Antibody variants against an ABM domain-containing protein

The surface that this antibody Fv covered on its target, an ABM domain-containing protein, was mostly helical. Arginines and glutamates crowded one part of it, while a proline and several aromatic rings lined the part where the helices gave way to loops. All structures and binding outcomes here came from computation, not experiment.

Target sequence: MESARLDVLSGREEDFLAAFTEARPLIAVQPGFRSLELRRCLDEGRGSRFLLQVEWETLADHTEGFRRSAEYERWRTLLHPYYSPFPEVEHYGEPVLTA

Starting antibody: VH: QVQLVQSGAEVKKPGSSVKVSCKASGGSIRKVLISWVRQAPGQGLEWMGGIILILDVTNYAQKFQGRVTITADESTSTAYMELSSLRSEDTAVYYCARTGPLPGPWPFPYWGRGTLVTVSS VL: DIQMTQSPSTLSASVGDRVTITCRASEGVYEYLAWYQQKPGKAPKLLIYKASNLQSGVPSRFSGSRSGTEFTLTISSLQPDDFATYYCQQDEGFPFTFGGGTKVEIK

Backbone model:
Amino acid sequence: MESARLDVLSGREEDFLAAFTEARPLIAVQPGFRSLELRRCLDEGRGSRFLLQVEWETLADHTEGFRRSAEYERWRTLLHPYYSPFPEVEHYGEPVLTA
Amino acid sequence: QVQLVQSGAEVKKPGSSVKVSCKASGGSIRKVLISWVRQAPGQGLEWMGGIILILDVTNYAQKFQGRVTITADESTSTAYMELSSLRSEDTAVYYCARTGPLPGPWPFPYWGRGTLVTVSS
Amino acid sequence: DIQMTQSPSTLSASVGDRVTITCRASEGVYEYLAWYQQKPGKAPKLLIYKASNLQSGVPSRFSGSRSGTEFTLTISSLQPDDFATYYCQQDEGFPFTFGGGTKVEIK
């Protein structure tokens, strides 16, 4: 699972969400893509922060497949300008515990 | 052919502001990233911020947040950088730089010649 | 912010030498790394983009490579025109950040 905390430029959250909606097909067509969730932070004073979680079949599907695709260049052009600062991306395996 | 023409050198007093212009020729600035990069005497390059007109998005390095304002006017093909509350440490050459058309590579093939801003008491 | 650590800060070389300059990113930037050349009193000139792509009009003696977060600029046979300062710059994300520079001087 790919996970990133996105700090979006204050006051540009709706523009970012519209851009993200337009960008969704670019990632969704990628080999190994399973699902994507974008959640907004509920904490007071952090309404410009989002959590992006993307499920991939393999780590390489993201880090080598998507990241090297033609679709990625358009993805980064649409979305990356809204980040301040640019997020760290982390990758997690299958759940070690579930309830 | 893309050319970036910057406004002339300026001498400023501490506490004042400076506004440097960068006029682009040879194409639309709507779908490019225009950035400002400064270089103090004998020092390295420092990115200050940039603007993408088609998105109406401006991004700043944290060091300059609150002191720098970057704008652009598509009708005149001109970008501006205004730096306020000037200090002697702000003495530098200020470059404008731009990308090719986006989507595309983000590094800068096009640079202005630089504008020397000297801050002295 | 992504930190770019460039080495060496100064390099002495002779015409004809093979020169290598390295740049390390504090975080993954994939291939989004550029190299610039700057001569005194002049604006920087883009040499390499996306780690290894040669910018139009740049001599083929310049090349770039990536291994993980480490990037290398190589000049295969140094020419008199190549004595300059070189900077790397990551363009993975904002803010863009430059390495500290490498001054290539005559030995």

Antibody residues carry H: or L: for the heavy or light chain, and target residues have no prefix. Numbering is sequential along each chain.

In the starting model, the light chain covered the charged part, with salt bridges from L:Glu31 to Arg68, L:Lys50 to Glu73, L:Asp91 to Arg76 and L:Glu92 to Arg67. CDR-H2 and L:Phe94 gathered around Pro81, and CDR-H3 lay along Arg74, Arg76, Thr77 and His80.

Variant 1. With H:Val57Ile, H:Asn59Arg and L:Glu31Tyr, predicted binding stayed about level with the start. Both longer heavy-chain residues reached Leu9, and the arginine preserved the asparagine's hydrogen bonds to the backbone of Pro81 and Tyr83. L:Tyr31 exchanged the Arg68 salt bridge for packing there and hydrogen bonds to Glu64 and Arg68. Gains and losses may have cancelled, and the starting design was kept.

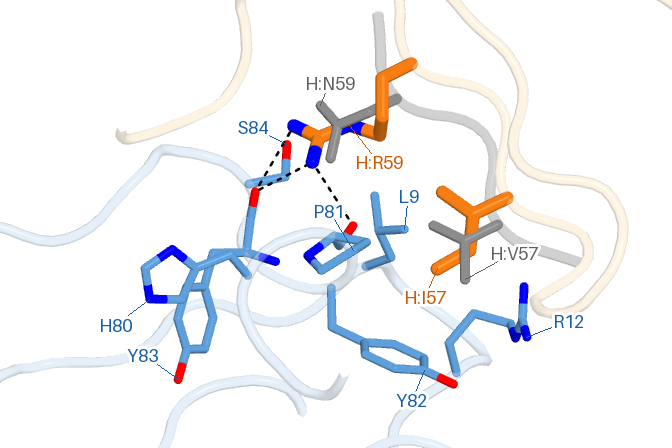
H:Asn59Arg and H:Val57Ile near Leu9, Pro81 and Tyr83, with old side chains gray, new ones orange and target residues blue. Here and below, any dashes link polar atoms that lie close in one sampled model; the description keeps to bonds found in a majority of the models.

Variant 2. The predicted affinity of the variant with H:Val57Ile, H:Trp106Phe and L:Glu92Tyr came out behind the start. The isoleucine touched the same residues as the valine, while the smaller ring at H:106 kept Arg76 but lost His80. L:Tyr92 picked up His80 but reduced the Arg67 salt bridge to a hydrogen bond. Either loss could have mattered.

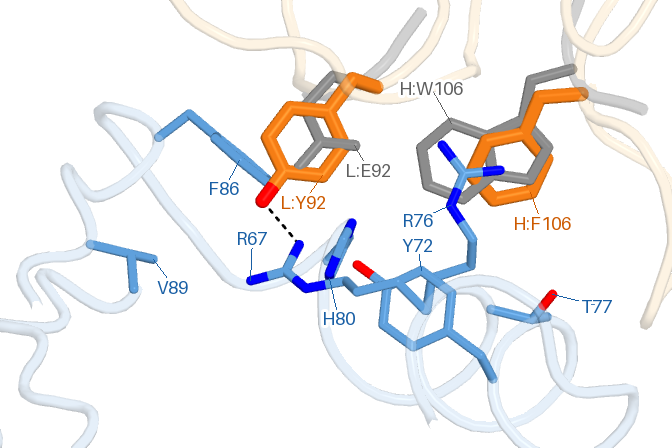
L:Glu92Tyr and H:Trp106Phe beside Arg67, Arg76, His80 and Phe86.

Variant 3. Setting H:Gly104Leu, L:Glu92Gln and L:Phe94Lys against the starting design gave the computed advantage to the start. The leucine found no stable partner, and the neutral glutamine stayed against Phe86 but lost the bonds to Arg67 and Arg76. The lysine only grazed His80 and Pro81, where the phenylalanine had rested. A flexible, charged chain probably suited those rings poorly, though its effect was not isolated.

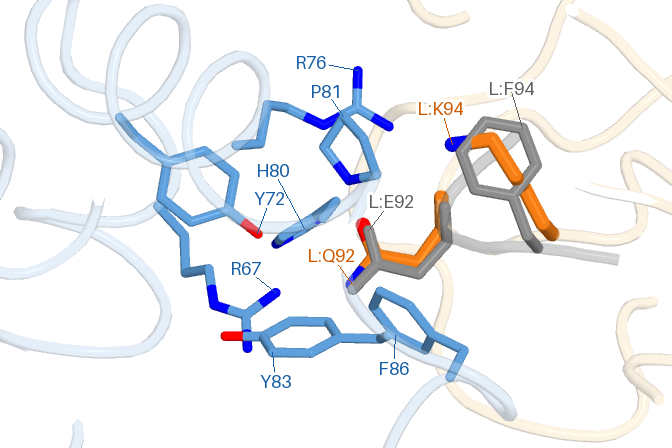
L:Glu92Gln and L:Phe94Lys with Arg67, His80, Pro81 and Phe86.

Variant 4. The modelled effect of H:Ile52Trp, L:Glu92Tyr and L:Phe94Met on binding was strongly negative relative to the start. The antibody could not be placed reliably, so there were no new contacts to interpret. H:Ile52 and L:Phe94 had both leaned on Pro81, and reshaping them together may have spoiled that fit.

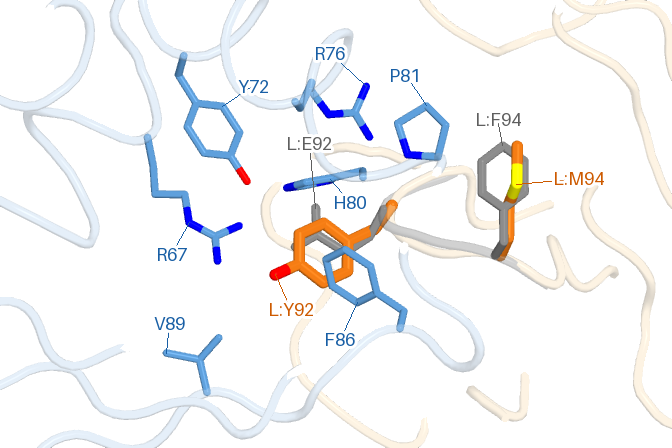
L:Glu92Tyr and L:Phe94Met, overlaid on the earlier design's pose, near Arg67, His80 and Pro81.

Variant 5. When L:Tyr30Phe was applied alone, binding was predicted to strengthen. Without its hydroxyl, this CDR-L1 ring moved its contacts from Thr63 and Arg67 to Arg67 and Arg68. It may have settled more comfortably against the arginines in this version of the loop. This became the best design so far.

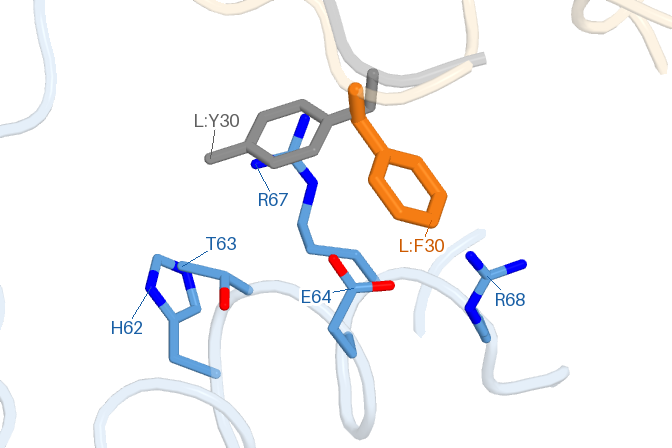
L:Tyr30Phe beside Thr63, Arg67 and Arg68.

Variant 6. With H:Asn59Arg, L:Glu31Tyr and L:Tyr32Asp added to that design, predicted binding rose. H:Arg59 kept the bonds to the target backbone and also reached Leu9 and Ser84. L:Tyr31 gave up the Arg68 salt bridge to lie against Arg68 and Glu64, hydrogen bonding to the latter. L:Tyr32 had touched Tyr72 and Arg76 and bonded to Glu73, whereas the aspartate bonded to Tyr72 and formed a salt bridge with Arg76, despite the like charge of Glu73 nearby. Since the other two mutations had appeared in the level variant 1, the new bridge was a plausible cause, but it was never tested alone. All three were carried forward.

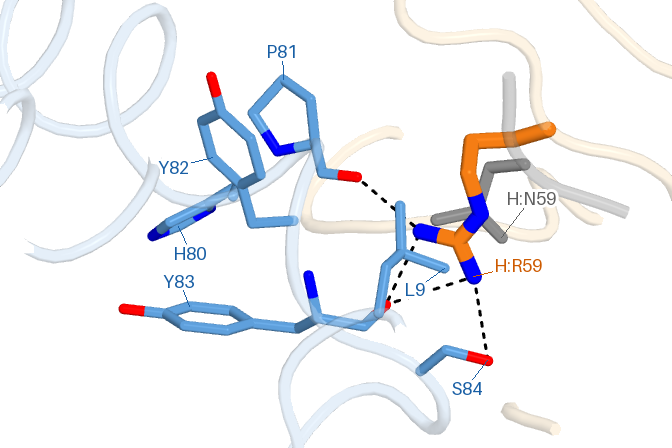
H:Asn59Arg with Leu9, Pro81, Tyr83 and Ser84.

Variant 7. The computed affinity of the L:Glu92Tyr variant came out about even with the best design so far. This CDR-L3 position lost its Arg67 salt bridge, but the ring lay against His80 as well as Phe86. Aromatic packing apparently made up for the charge pair here. The mutation was not kept.

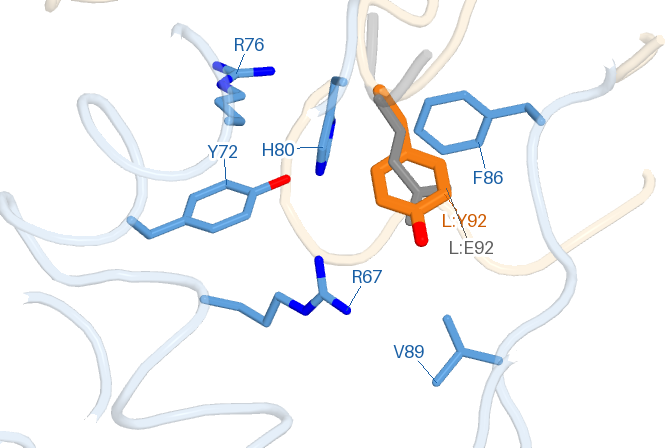
L:Glu92Tyr among Arg67, His80 and Phe86.

Variant 8. Comparing L:Tyr31His, L:Asp91Thr and L:Phe94Asn with the best design so far gave that design a large predicted advantage. The histidine still engaged Glu64 and Arg68, so the likelier trouble lay in CDR-L3. There the threonine kept the backbone hydrogen bond to Arg76 but could not form the salt bridge, and the small, polar asparagine lost the packing against Pro81.

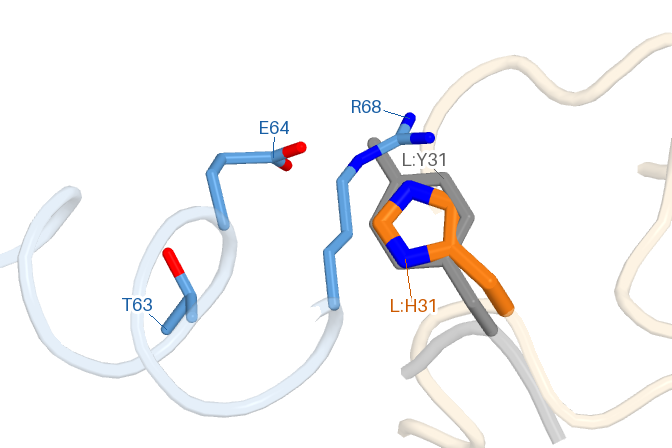
L:Tyr31His near Thr63, Glu64 and Arg68.

Variant 9. The predicted effect of H:Gly104Leu, L:Phe30Tyr and L:Tyr31Lys on binding was negative. The leucine merely brushed Glu73. L:Tyr30 kept Thr63 and Arg67 but lost His62, Val89 and His91, which the phenylalanine had by then reached. L:Lys31 lost the Glu64 hydrogen bond and put a positive charge beside Arg68, probably an unfavorable pairing.

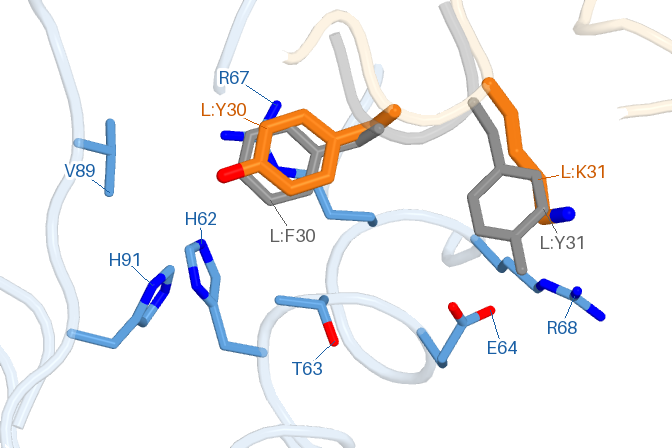
L:Phe30Tyr and L:Tyr31Lys with His62, Thr63, Glu64, Arg67 and Arg68.

Variant 10. When L:Glu92Gly was applied, the hold on the target was expected to weaken. The backbone hydrogen bond to His80 survived, but the Arg67 salt bridge and the Phe86 contact went with the side chain. Unlike tyrosine, glycine offered nothing in return, and it may also have loosened the loop.

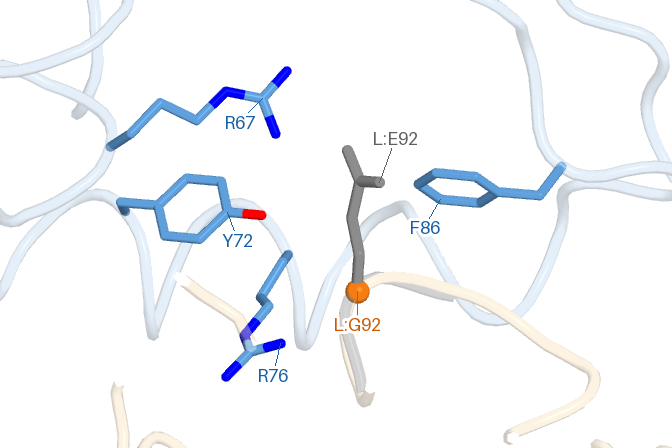
L:Glu92Gly near Arg67, Arg76 and Phe86.

Variant 11. Given L:Tyr31Ser, L:Lys50Asn and L:Gly93Arg, modelled binding dropped sharply. The short serine no longer held Glu64 or Arg68. In CDR-L2, the asparagine lost the lysine's salt bridge to Glu73 and its hydrogen bond to the Arg67 backbone. L:Arg93 made fuller contact with Phe86 than the glycine had, apparently too little to compensate.

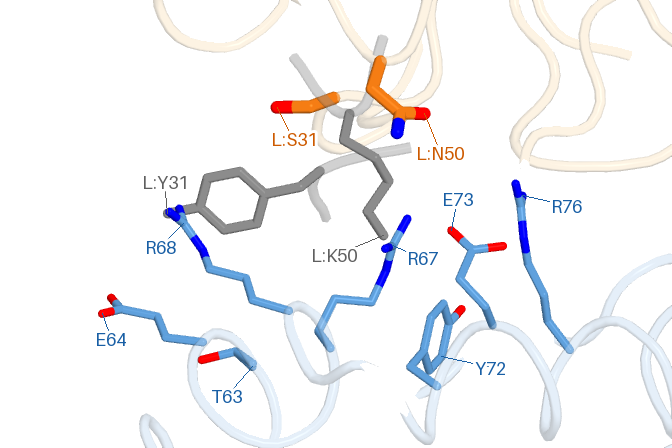
L:Lys50Asn and L:Tyr31Ser with Glu64, Arg67, Arg68 and Glu73.

Variant 12. The predicted affinity of the H:Val57Ile variant came out roughly even with the best design so far. The extra methyl group reached Leu9 while the contacts with Pro81 and Tyr82 persisted. Valine seemed to supply enough nonpolar surface already, and it stayed.

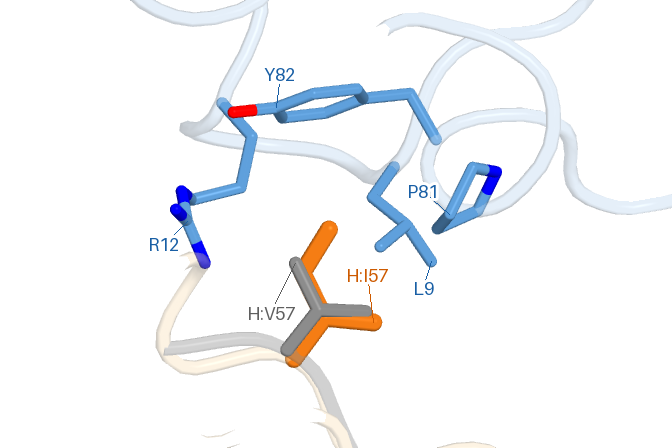
H:Val57Ile beside Leu9, Pro81 and Tyr82.

Variant 13. H:Gly104Ser against the best design so far was, in computed binding, effectively a tie. Glycine had only skimmed Glu73 and Thr77, and serine only skimmed Glu73. Its hydroxyl found no steady partner on the target, and the mutation was not carried forward.

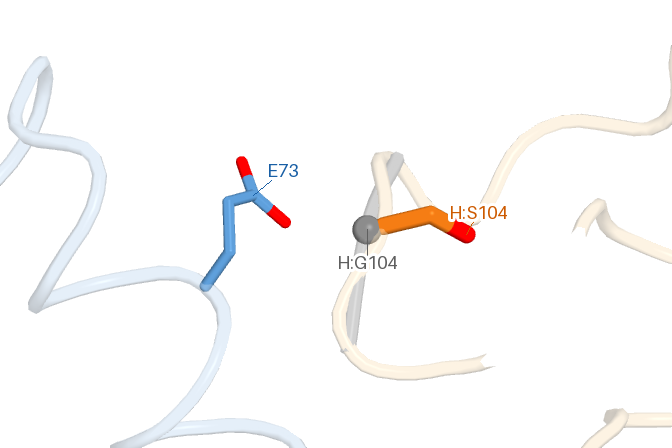
H:Gly104Ser near Glu73.

Variant 14. The effect of L:Asp91Glu on predicted binding was negative. Both acids made the salt bridge and backbone hydrogen bond to Arg76, so the contacts did not explain the difference. Possibly the longer side chain needed a less comfortable conformation to meet the same partner.

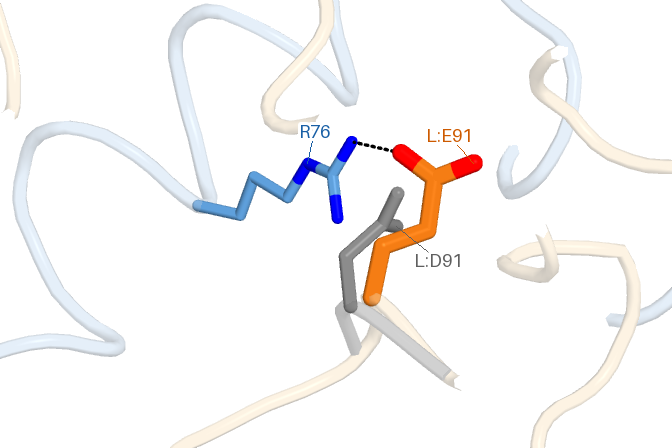
L:Asp91Glu beside Arg76.

Variant 15. When H:Arg59Thr, L:Tyr31His and L:Asp91Phe were applied, binding was predicted to weaken greatly. The threonine fell short of Leu9 and lost the hydrogen bonds to Pro81, Tyr83 and Ser84, although the histidine still bonded to Glu64 and Arg68. L:Phe91 lay against Arg76 without balancing its charge, and L:Asp32 lost Tyr72. As in variant 8, a large drop accompanied removal of the acid at L:91, but other mutations could have shared the blame.

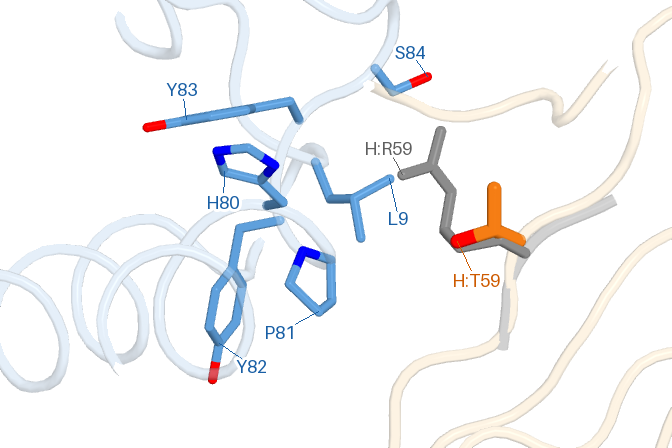
H:Arg59Thr with Leu9, Pro81, Tyr83 and Ser84.

Variant 16. With H:Trp106Phe, L:Phe30Tyr and L:Glu92Tyr, predicted binding rose above that of variant 6, until then the best design so far. H:Phe106 rested on Arg76 and Thr77, giving up His80, Pro81 and a hydrogen bond to Thr77. L:Tyr92 lost the Arg67 salt bridge but covered His80, as did L:Phe94, and L:Tyr30 kept only Thr63 and Arg67. These contacts did not clearly explain the gain. The same mutations at H:106 and L:92 had been part of the weaker predicted binder in variant 2, which suggested that their surroundings mattered. All three were carried forward.

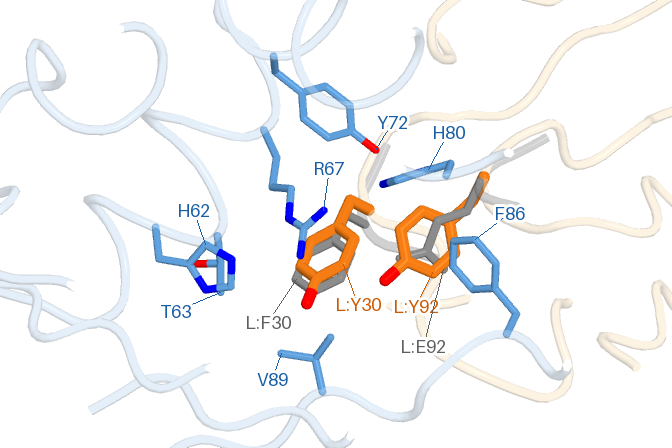
L:Glu92Tyr and L:Phe30Tyr with Thr63, Arg67, His80 and Phe86.

Variant 17. The computed affinity of the variant with H:Pro103Tyr, L:Lys50Asp and L:Asp91Gln came out far behind variant 16. The tyrosine extended the proline's Arg74 contact to Thr77 and Leu78. L:Asp50 gained a salt bridge to Arg76 but faced Glu73, the lysine's former partner, with a like charge, while L:Gln91 lost its own bridge to Arg76. Supplying the acid from another position seemed a poor substitute.

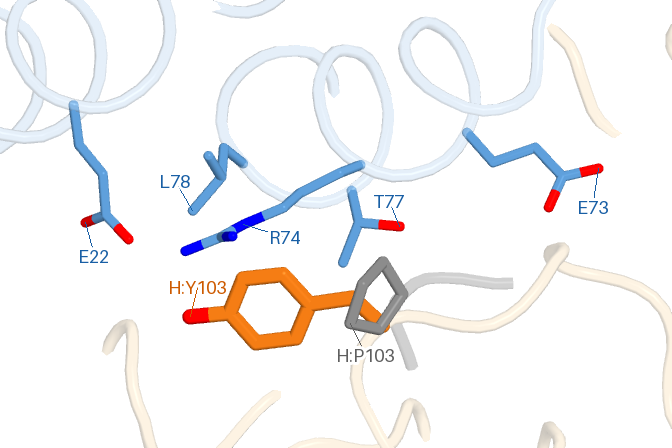
H:Pro103Tyr near Arg74, Thr77 and Leu78.

Variant 18. L:Phe94Trp, set against the best design so far, left the predicted advantage with that design. The larger ring kept His80 and Pro81 and added Phe86, so no lost contact accounted for the result. Tryptophan may have been too bulky to sit as well as phenylalanine.

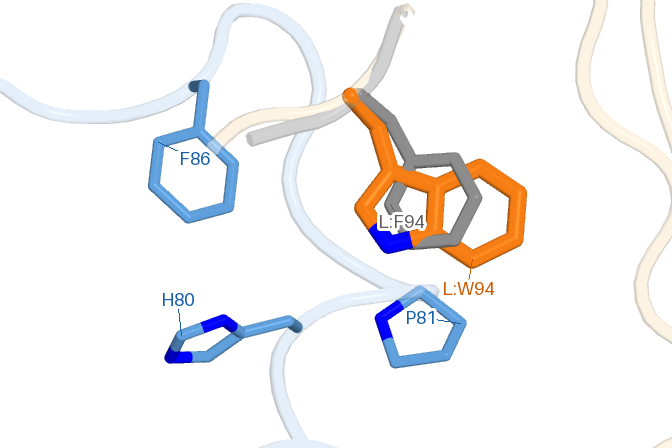
L:Phe94Trp among His80, Pro81 and Phe86.

The best design overall was variant 16, which had a confidently modelled interface and was predicted to bind far better than the start. It carried H:Asn59Arg, H:Trp106Phe, L:Glu31Tyr, L:Tyr32Asp and L:Glu92Tyr, with L:30 back at its original tyrosine.

Final antibody: VH: QVQLVQSGAEVKKPGSSVKVSCKASGGSIRKVLISWVRQAPGQGLEWMGGIILILDVTRYAQKFQGRVTITADESTSTAYMELSSLRSEDTAVYYCARTGPLPGPFPFPYWGRGTLVTVSS VL: DIQMTQSPSTLSASVGDRVTITCRASEGVYYDLAWYQQKPGKAPKLLIYKASNLQSGVPSRFSGSRSGTEFTLTISSLQPDDFATYYCQQDYGFPFTFGGGTKVEIK

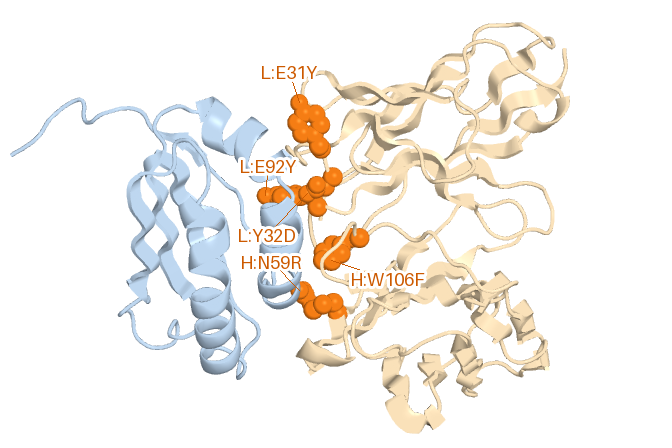
The final complex, with the target pale blue, the antibody pale orange and side chains that differ from the start as orange spheres.

On the charged helical surface, the predictions favored short acids at L:91 and L:32 around Arg76, a lysine at L:50 opposite Glu73, and a tyrosine at L:31 spanning Glu64 and Arg68. Around Pro81 they favored phenylalanine at L:94 and aliphatic residues at H:52, H:55 and H:57, with a hydrogen bond donor such as arginine at H:59 to reach the target backbone. L:92 did best with a substantial side chain, glutamate or tyrosine, and the preferred aromatic rings at L:30 and H:106 appeared to depend on their neighbors.

The predictions argued against lengthening L:Asp91, enlarging L:Phe94 or reducing L:92 to glycine, each of which was tested alone. Less certainly, because the mutations came in groups, they also disfavored neutralizing L:91, making L:94 polar, removing the positive charge at L:50 or placing a lysine beside Arg68.